The target is a type II toxin-antitoxin system mRNA interferase toxin of the RelE/StbE family, from Planctomycetia.

Target sequence: MAKLPNSFRSRNRTTKDFRDLFARLPRRIQELTRSACVLFDADPDHPSLRHHKLDDLKKASHLPDSFSVSITMQYRAIYFVDNNGINVWYWIGTHADCDTFTGKK

Starting nanobody, numbered sequentially along the chain: EVQLQASGGGLVQPGGSLRLSCAASGITVSTAVTSWYRQAPGKQREVVATISIIGRTIYQDSVEGRFTISRDMAKNTVYLQMNSLKPEDTAVYFCNAKVVRDSILDYWGQGTQVTVSS

Folding the sequences together gives this model.
């Protein structure tokens, strides 16, 4: 199986739920996700990532202290920071599904 | 085996205070997202207060300023201090822990009744 770079894995991990969601994505989006991970590792504040903290809305399904990163204009990934400072990626999907997951829609 | 044991409920007059406790075993509270939920008769269970893994607290609007969620790492216990209690706070209160391993695992304690009687 293709793996993310070692430098990325030292500060980041994925959950099974994330990997299951990722496996359902179109292959082009899977490759762009790997490219976005490389970019995130190099510069998490790069404008194309649209990196930001998620609001803790009452109807949201996401965990507190979660962050969103864009893969494309239509796809996003979500992580939270654990007590060891590791980014734990636990959700990926379309922008529309992200709005539902985060309670914006 | 993960267990969450909620206690501290009771009958109290409006304006009174109670402290709920949720003793955890099989997990460490500092590695979990822990929450208090409540369910009044005929209503859906709702989140009241949450404390994140890094210790940040989040409250339902109706309880903010009156309730305080906290953790005691030495006792592996989560608390809900409830002040200025109102009749609408009457419910069964449940503690919940979300633990992230390879999946997000959701654990529930048994409920403790809080009754605020005028």
């Amino acid at each position: 199986m293709a793996k993310l770079p070692n430098s990325f894995r030292s500060r980041n991990r994925t959950t099974k739920d994330f990997r299951d969601l990722f496996a359902r994505l179109p292959r082009r989006i899977q490759e762009l996700t790997r490219s976005a991970c490389v970019l995130f590792d190099a510069d998490p504040d790069h404008p194309s990532l649209r990196h930001h903290k998620l609001d803790d809305l009452k109807k949201a399904s996401h965990l507190p202290d979660s962050f969103s990163v864009s893969i494309t204009m239509q796809y996003r990934a979500i992580y939270f920071v654990d007590n060891n400072g590791i980014n734990v990626w636990y959700w990926i999907g379309t922008h529309a599904d992200c709005d539902t997951f985060t309670g914006k829609k | 085996e993960v267990q969450l044991q909620a206690s501290g409920g009771g009958l109290v007059q409006p304006g009174g205070s109670l402290r709920l406790s949720c003793a955890a075993s099989g997990i460490t509270v500092s590695t979990a997202v822990t929450s208090w939920y409540r369910q009044a008769p005929g209503k859906q269970r709702e989140v009241v207060a949450t404390i994140s893994i890094i210790g940040r607290t989040i409250y339902q609007d109706s309880v903010e300023g009156r309730f305080t969620i906290s953790r005691d790492m030495a006792k592996n216990t989560v608390y809900l201090q409830m002040n200025s209690l109102k009749p609408e706070d009457t419910a069964v209160y449940f503690c919940n822990a979300k633990v992230v391993r390879d999946s997000i695992l959701d654990y529930w304690g048994q409920g403790t009744q809080v009754t605020v009687s005028s």

All structures and effects described here are computed predictions, not measurements.

## Trial 1: positions 30 and 31

Basically, Ser30Arg/Thr31Asn pushes predicted binding upward. Both sit in CDR1, beside the target's Asn83. Position 30 hydrogen bonds to it through the backbone before and after, and position 31 still only grazes it. The binder's Asp102 even loses a hydrogen bond to the backbone of target Lys16, so the contacts don't explain the gain. Both substitutions carry forward.

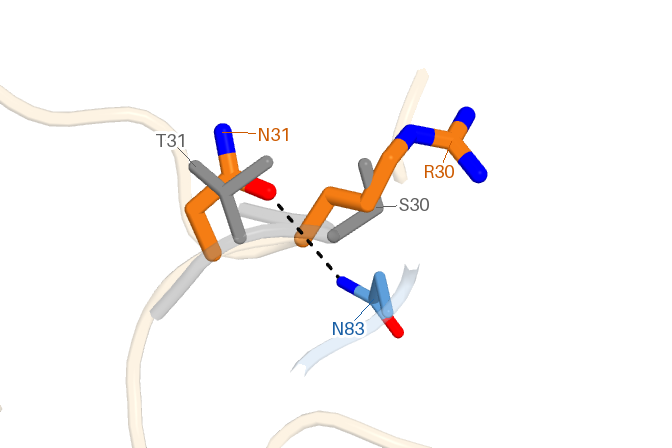
Ser30Arg/Thr31Asn beside Asn83, with old side chains in gray, new ones in orange and target residues in blue. Each close-up shows one of several predicted models, with close polar atoms joined by dashes; only those that persist from model to model count as bonds in the text.

## Trial 2: positions 56, 100 and 104

The Arg56Leu/Val100Asp/Ile104Val variant probably binds the target far worse, and no reliable pose emerges. In CDR2, Arg56 forms salt bridges with the target's Asp56 and Asp65, which leucine cannot do. In CDR3, Val100 rests against target Phe80, and Ile104 against Leu63 and Tyr90. Adding charge at one of these hydrophobic contacts and trimming the other could also hurt, but the three effects can't be separated.

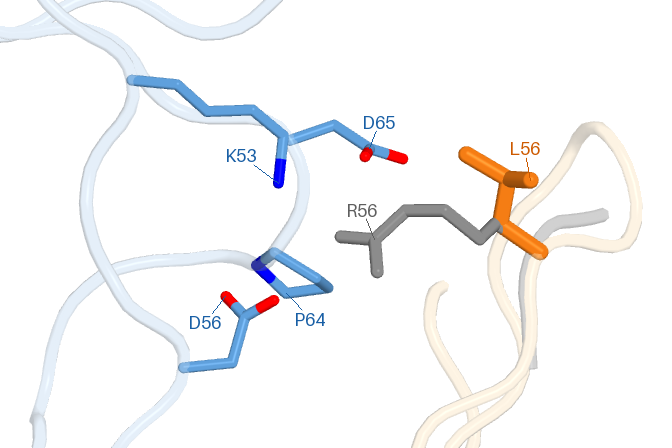
Arg56Leu laid onto the earlier design's pose, with target Lys53, Asp56, Pro64 and Asp65.

## Trial 3: positions 31 and 102

Asn31Val/Asp102Gly: a much worse binder, by prediction. The binder's Asn31 only brushes target Asn83, whereas Asp102 in CDR3 lies against target Lys16 and pairs with it backbone to backbone. The variant has no dependable placement. Glycine removes the acid and may loosen the loop, though valine could share the blame.

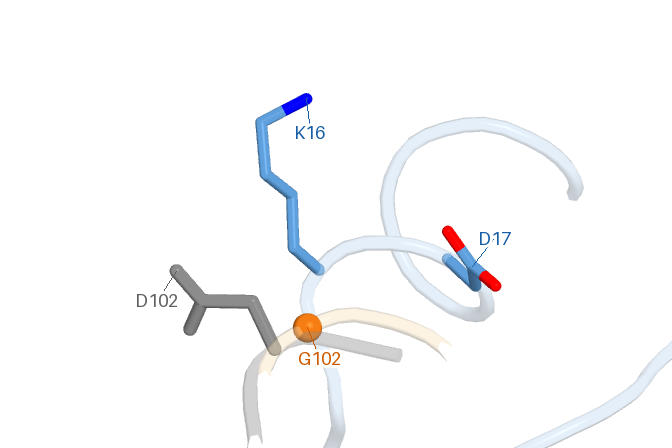
Asp102Gly with target Lys16 and Asp17.

## Trial 4: positions 33, 54 and 58

For the Val33Asp/Ile54Thr/Ile58Leu variant, predicted affinity rises relative to the best design so far. In CDR2, Ile54 merely sits against the target's Asp65, while Thr54 hydrogen bonds to it. A hydroxyl suits a carboxylate better than a hydrocarbon does, so this is a plausible contributor, though it isn't isolated. Asp33 in CDR1 keeps valine's contact with target Pro64, and Leu58 keeps isoleucine's with target Asp56. All three carry forward.

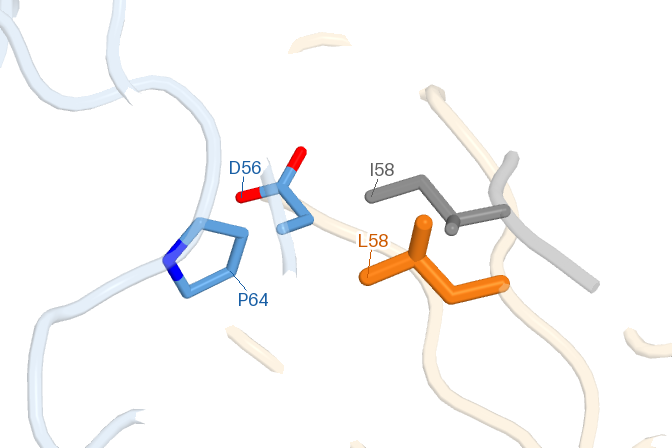
Ile58Leu with target Asp56 and Pro64.

## Trial 5: position 56

Arg56Phe, applied to this binder, is predicted to yield a far looser binder, with no trustworthy pose. Phenylalanine offers neither charge nor hydrogen bond donors to the target's Asp56 and Asp65. Since this substitution stands alone, it suggests that arginine's salt bridges matter a great deal, despite the like charge of target Lys53 nearby.

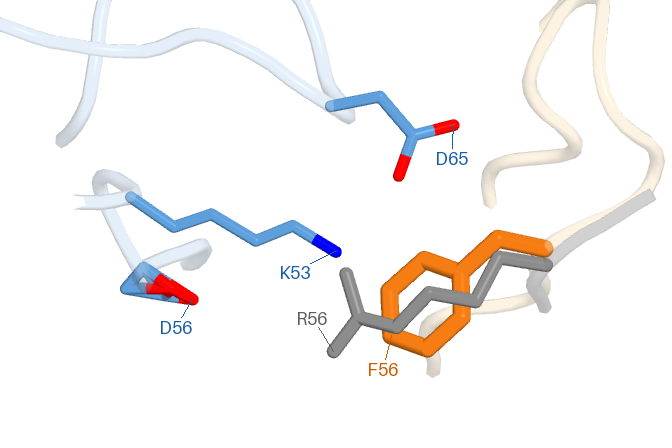
Arg56Phe with target Lys53, Asp56 and Asp65.

## Trial 6: position 31

Asn31Tyr is likely a large setback. In the best design so far, the binder's Asn31 now hydrogen bonds to target Asn83, a natural pairing of two amides. With tyrosine, the complex can't be placed with confidence. The ring may be too bulky for a spot that accommodates threonine and asparagine.

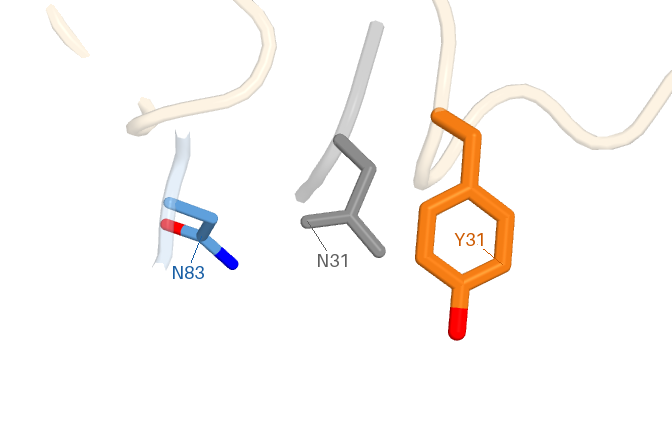
Asn31Tyr with target Asn83.

## Trial 7: positions 31 and 52

Basically, Asn31Ser/Ser52Tyr pushes predicted binding sharply downward, leaving no convincing pose. Ser52 in CDR2 tucks against the target's Pro64 and hydrogen bonds to Asp65, and tyrosine may not fit there. Serine at 31 may also be too short to reach target Asn83 as asparagine does. Either could be responsible.

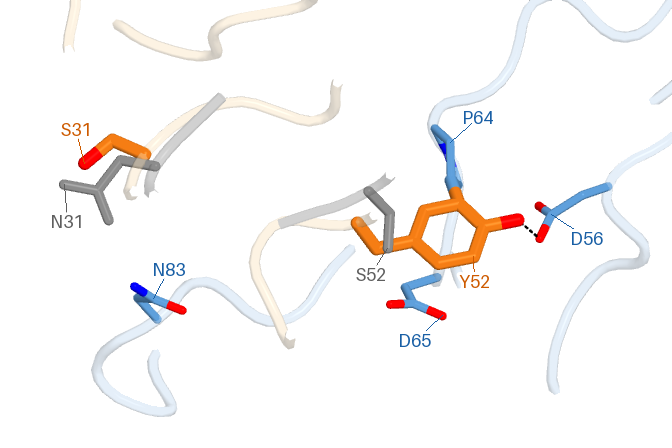
Ser52Tyr and Asn31Ser with target Asp56, Pro64, Asp65 and Asn83.

## Trial 8: position 30

The Arg30Phe variant binds the target worse, probably. The backbone hydrogen bond to target Asn83 survives, and the binder's Ile53 gains contact with that residue. Farther away, the binder's Asp61 loses a salt bridge with target Lys58. That loss may contribute, but the local contacts don't show why arginine is preferred.

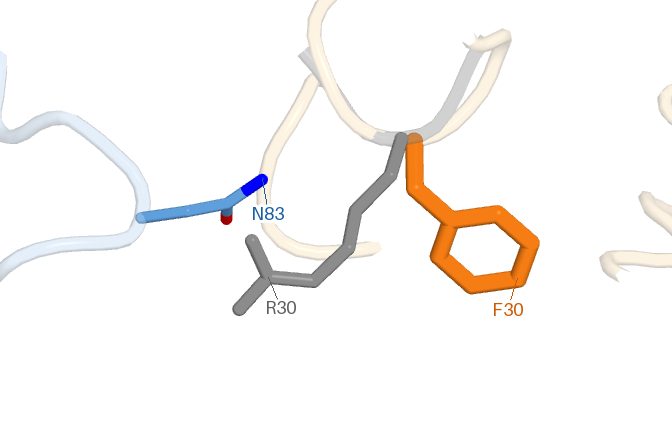
Arg30Phe with target Asn83.

## Trial 9: positions 52, 53 and 56

Ser52Asn/Ile53Thr/Arg56Lys: a far worse binder, as modelled, with no settled pose. Asparagine enlarges the binder's small Ser52 beside target Pro64 and Asp65. Threonine reduces the hydrophobic surface that Ile53 lays against target Phe80 and Asp82. Lysine keeps the charge at 56 but lacks arginine's broad guanidinium group for bridging two aspartates. With three changes, this doesn't establish whether lysine alone would do.

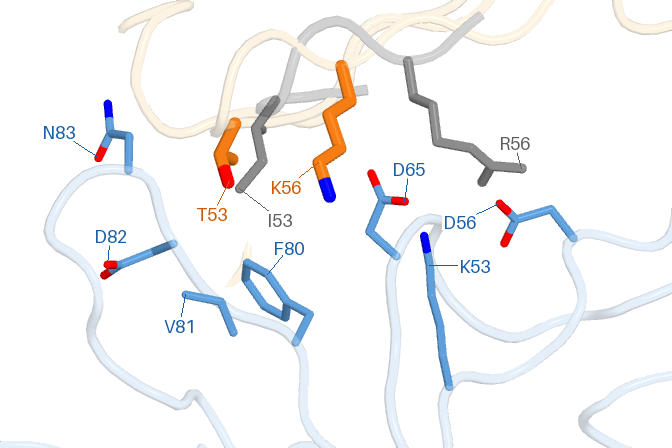
Arg56Lys and Ile53Thr with target Lys53, Asp56, Asp65, Phe80, Val81, Asp82 and Asn83.

## Trial 10: positions 30, 54 and 59

For the Arg30Pro/Thr54Phe/Tyr59Arg variant, expected affinity falls below that of the best design so far. Pro30 retains the backbone hydrogen bond to target Asn83, and neither residue at 59 touches the target steadily. Phe54 gives up threonine's hydrogen bond to target Asp65 and lies against Val81, Asp82 and Asn83 instead. The binder's Ile53 also gains contact with Asn83, and its Lys98 and Ile104 with Leu63. The extra packing may not repay the lost polar bond, although the other two substitutions could contribute.

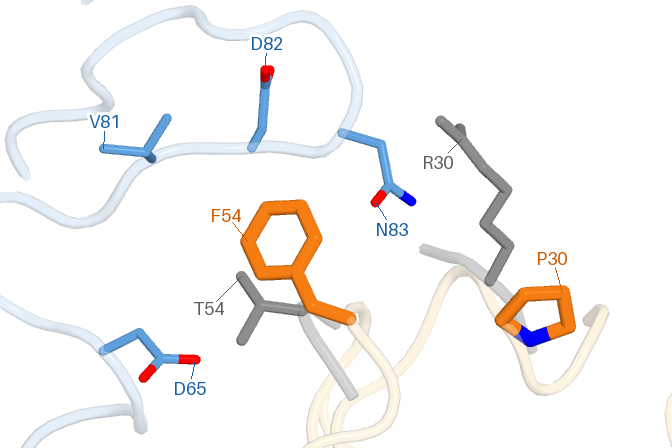
Thr54Phe and Arg30Pro with target Asp65, Val81, Asp82 and Asn83.

## Trial 11: position 102

Asp102Ser, applied to this design, yields a much looser binder in the prediction. Serine keeps the backbone pairing with target Lys16 and adds one with Asp17, but loses the salt bridge to Arg19. The binder's Asn31 and Asp61 also lose their bonds to target Asn83 and Lys58. New contacts from Ile53 to Asn83 and Ile104 to Leu63 don't compensate. The negative charge at 102 seems important, which also fits the glycine variant.

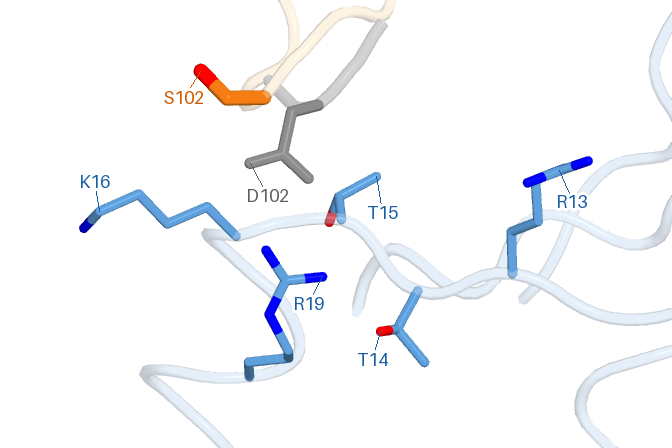
Asp102Ser with target Arg13, Thr14, Thr15, Lys16 and Arg19.

## Trial 12: positions 56, 58 and 103

Arg56Gln/Leu58Tyr/Ser103Tyr is likely a major setback. The pose shifts, Gln56 hardly reaches target Asp65, and both salt bridges disappear, as does the bond from the binder's Asn31 to Asn83. Tyr58 leaves target Asp56 to rest on Leu57 and Pro64, hydrogen bonding to Asp65 and its backbone. Tyr103 in CDR3 leans on target Lys16, which serine only grazes. These new contacts apparently can't replace what is lost.

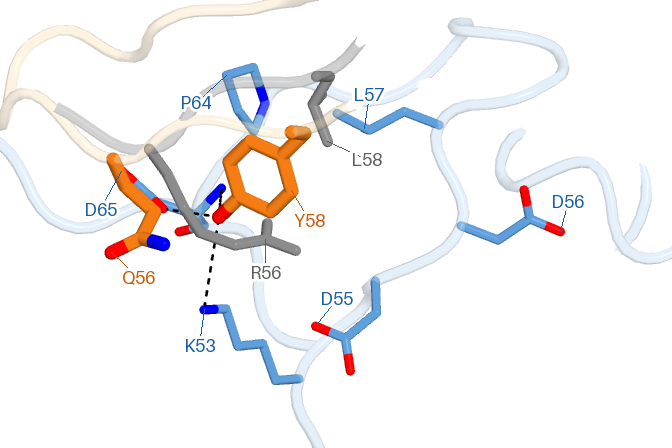
Leu58Tyr and Arg56Gln with target Lys53, Asp55, Asp56, Leu57, Pro64 and Asp65.

## Trial 13: positions 30, 52 and 56

Basically, Arg30His/Ser52Asn/Arg56Gly pushes computed binding far downward, with no credible pose. Glycine removes the side chain that bridges target Asp56 and Asp65, the leading suspect given Arg56Phe. Asparagine may also crowd target Pro64, and histidine replaces an arginine whose bond to Asn83 uses only the backbone.

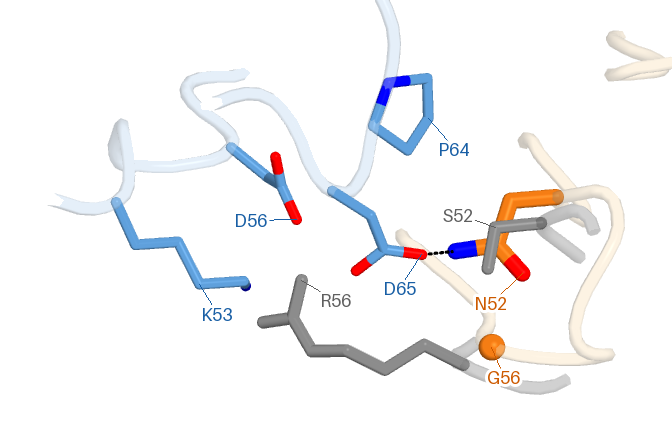
Ser52Asn and Arg56Gly with target Lys53, Asp56, Pro64 and Asp65.

## Trial 14: positions 30 and 98

The Arg30Leu/Lys98Leu variant probably binds much worse, and its placement is uncertain. Arg30 bonds to target Asn83 through its backbone, and Lys98 in CDR3 only skims target Leu63, so the contacts explain little. Removing two positive charges might matter, or the loops might change shape.

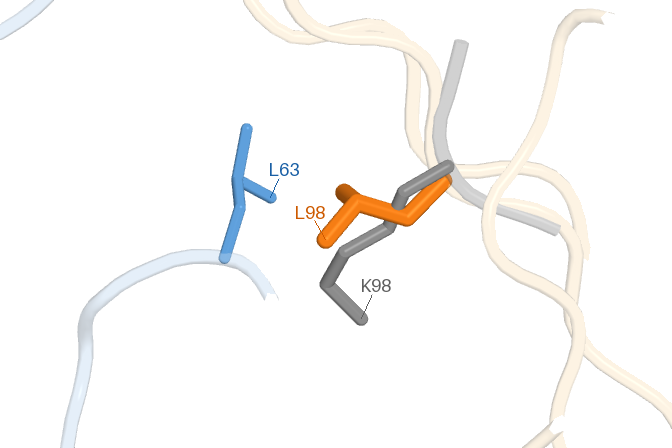
Lys98Leu laid onto the earlier design's pose, with target Leu63.

## Trial 15: position 57

Thr57Ala: a better binder, by prediction. Neither residue makes steady contact with the target, so there is no direct explanation. Position 57 lies between the binder's Arg56 and Leu58 in CDR2, and a smaller side chain might help those neighbors settle. Ala57 carries forward.

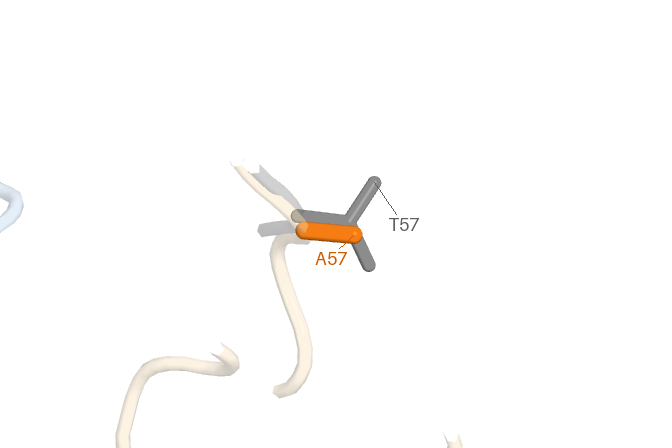
Thr57Ala, with no target residue close enough to be drawn.

## Trial 16: position 59

For the Tyr59Phe variant, predicted affinity stays about level with the best design so far. Dropping the hydroxyl from this CDR2 residue ends a marginal contact with target Lys58, while the binder's Arg30 gains packing against Asn83. The hydroxyl seems to add little, and Tyr59 stays.

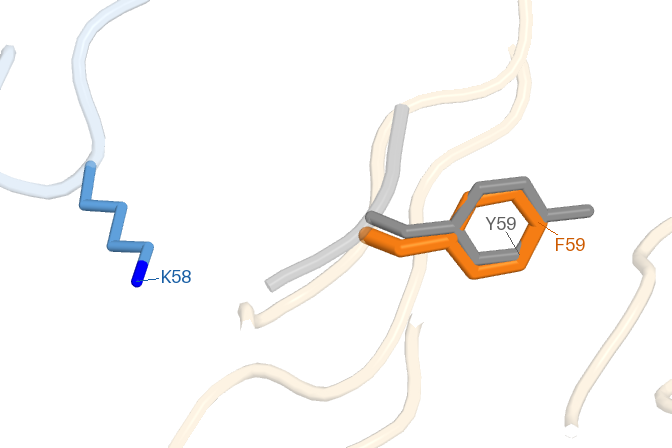
Tyr59Phe with target Lys58.

## The resulting design

The best design overall comes from trial 15 and carries Ser30Arg/Thr31Asn/Val33Asp/Ile54Thr/Thr57Ala/Ile58Leu. It is predicted to bind far better than the starting nanobody, with moderate confidence in the modelled interface.

Final sequence: EVQLQASGGGLVQPGGSLRLSCAASGITVRNADTSWYRQAPGKQREVVATISITGRALYQDSVEGRFTISRDMAKNTVYLQMNSLKPEDTAVYFCNAKVVRDSILDYWGQGTQVTVSS

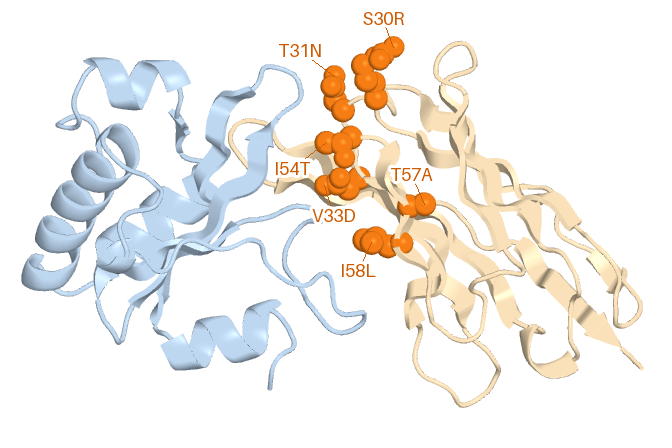
The whole final complex, with the target in pale blue, the binder in pale orange and side chains that differ from the start as orange spheres.

## What this target wants

The predictions favor two charged anchors, each supported by a single substitution: the binder's Arg56 between target Asp56 and Asp65, and its Asp102 against target Arg19, with backbone pairing to Lys16. They also favor small hydroxyl side chains at binder positions 52 and 54 for target Asp65, and asparagine at 31 for Asn83. Arginine does better than phenylalanine at 30, and alanine better than threonine at 57, for unclear reasons.

The favored design keeps hydrophobic contacts from Ile53 and Val100 to target Phe80, and from Ile104 to Tyr90, though none is tested alone. The predictions argue against removing either anchor's charge or putting a bulky ring at 31, and less firmly against rings at 52 and 54. In these trials, extra packing never makes up for a lost salt bridge.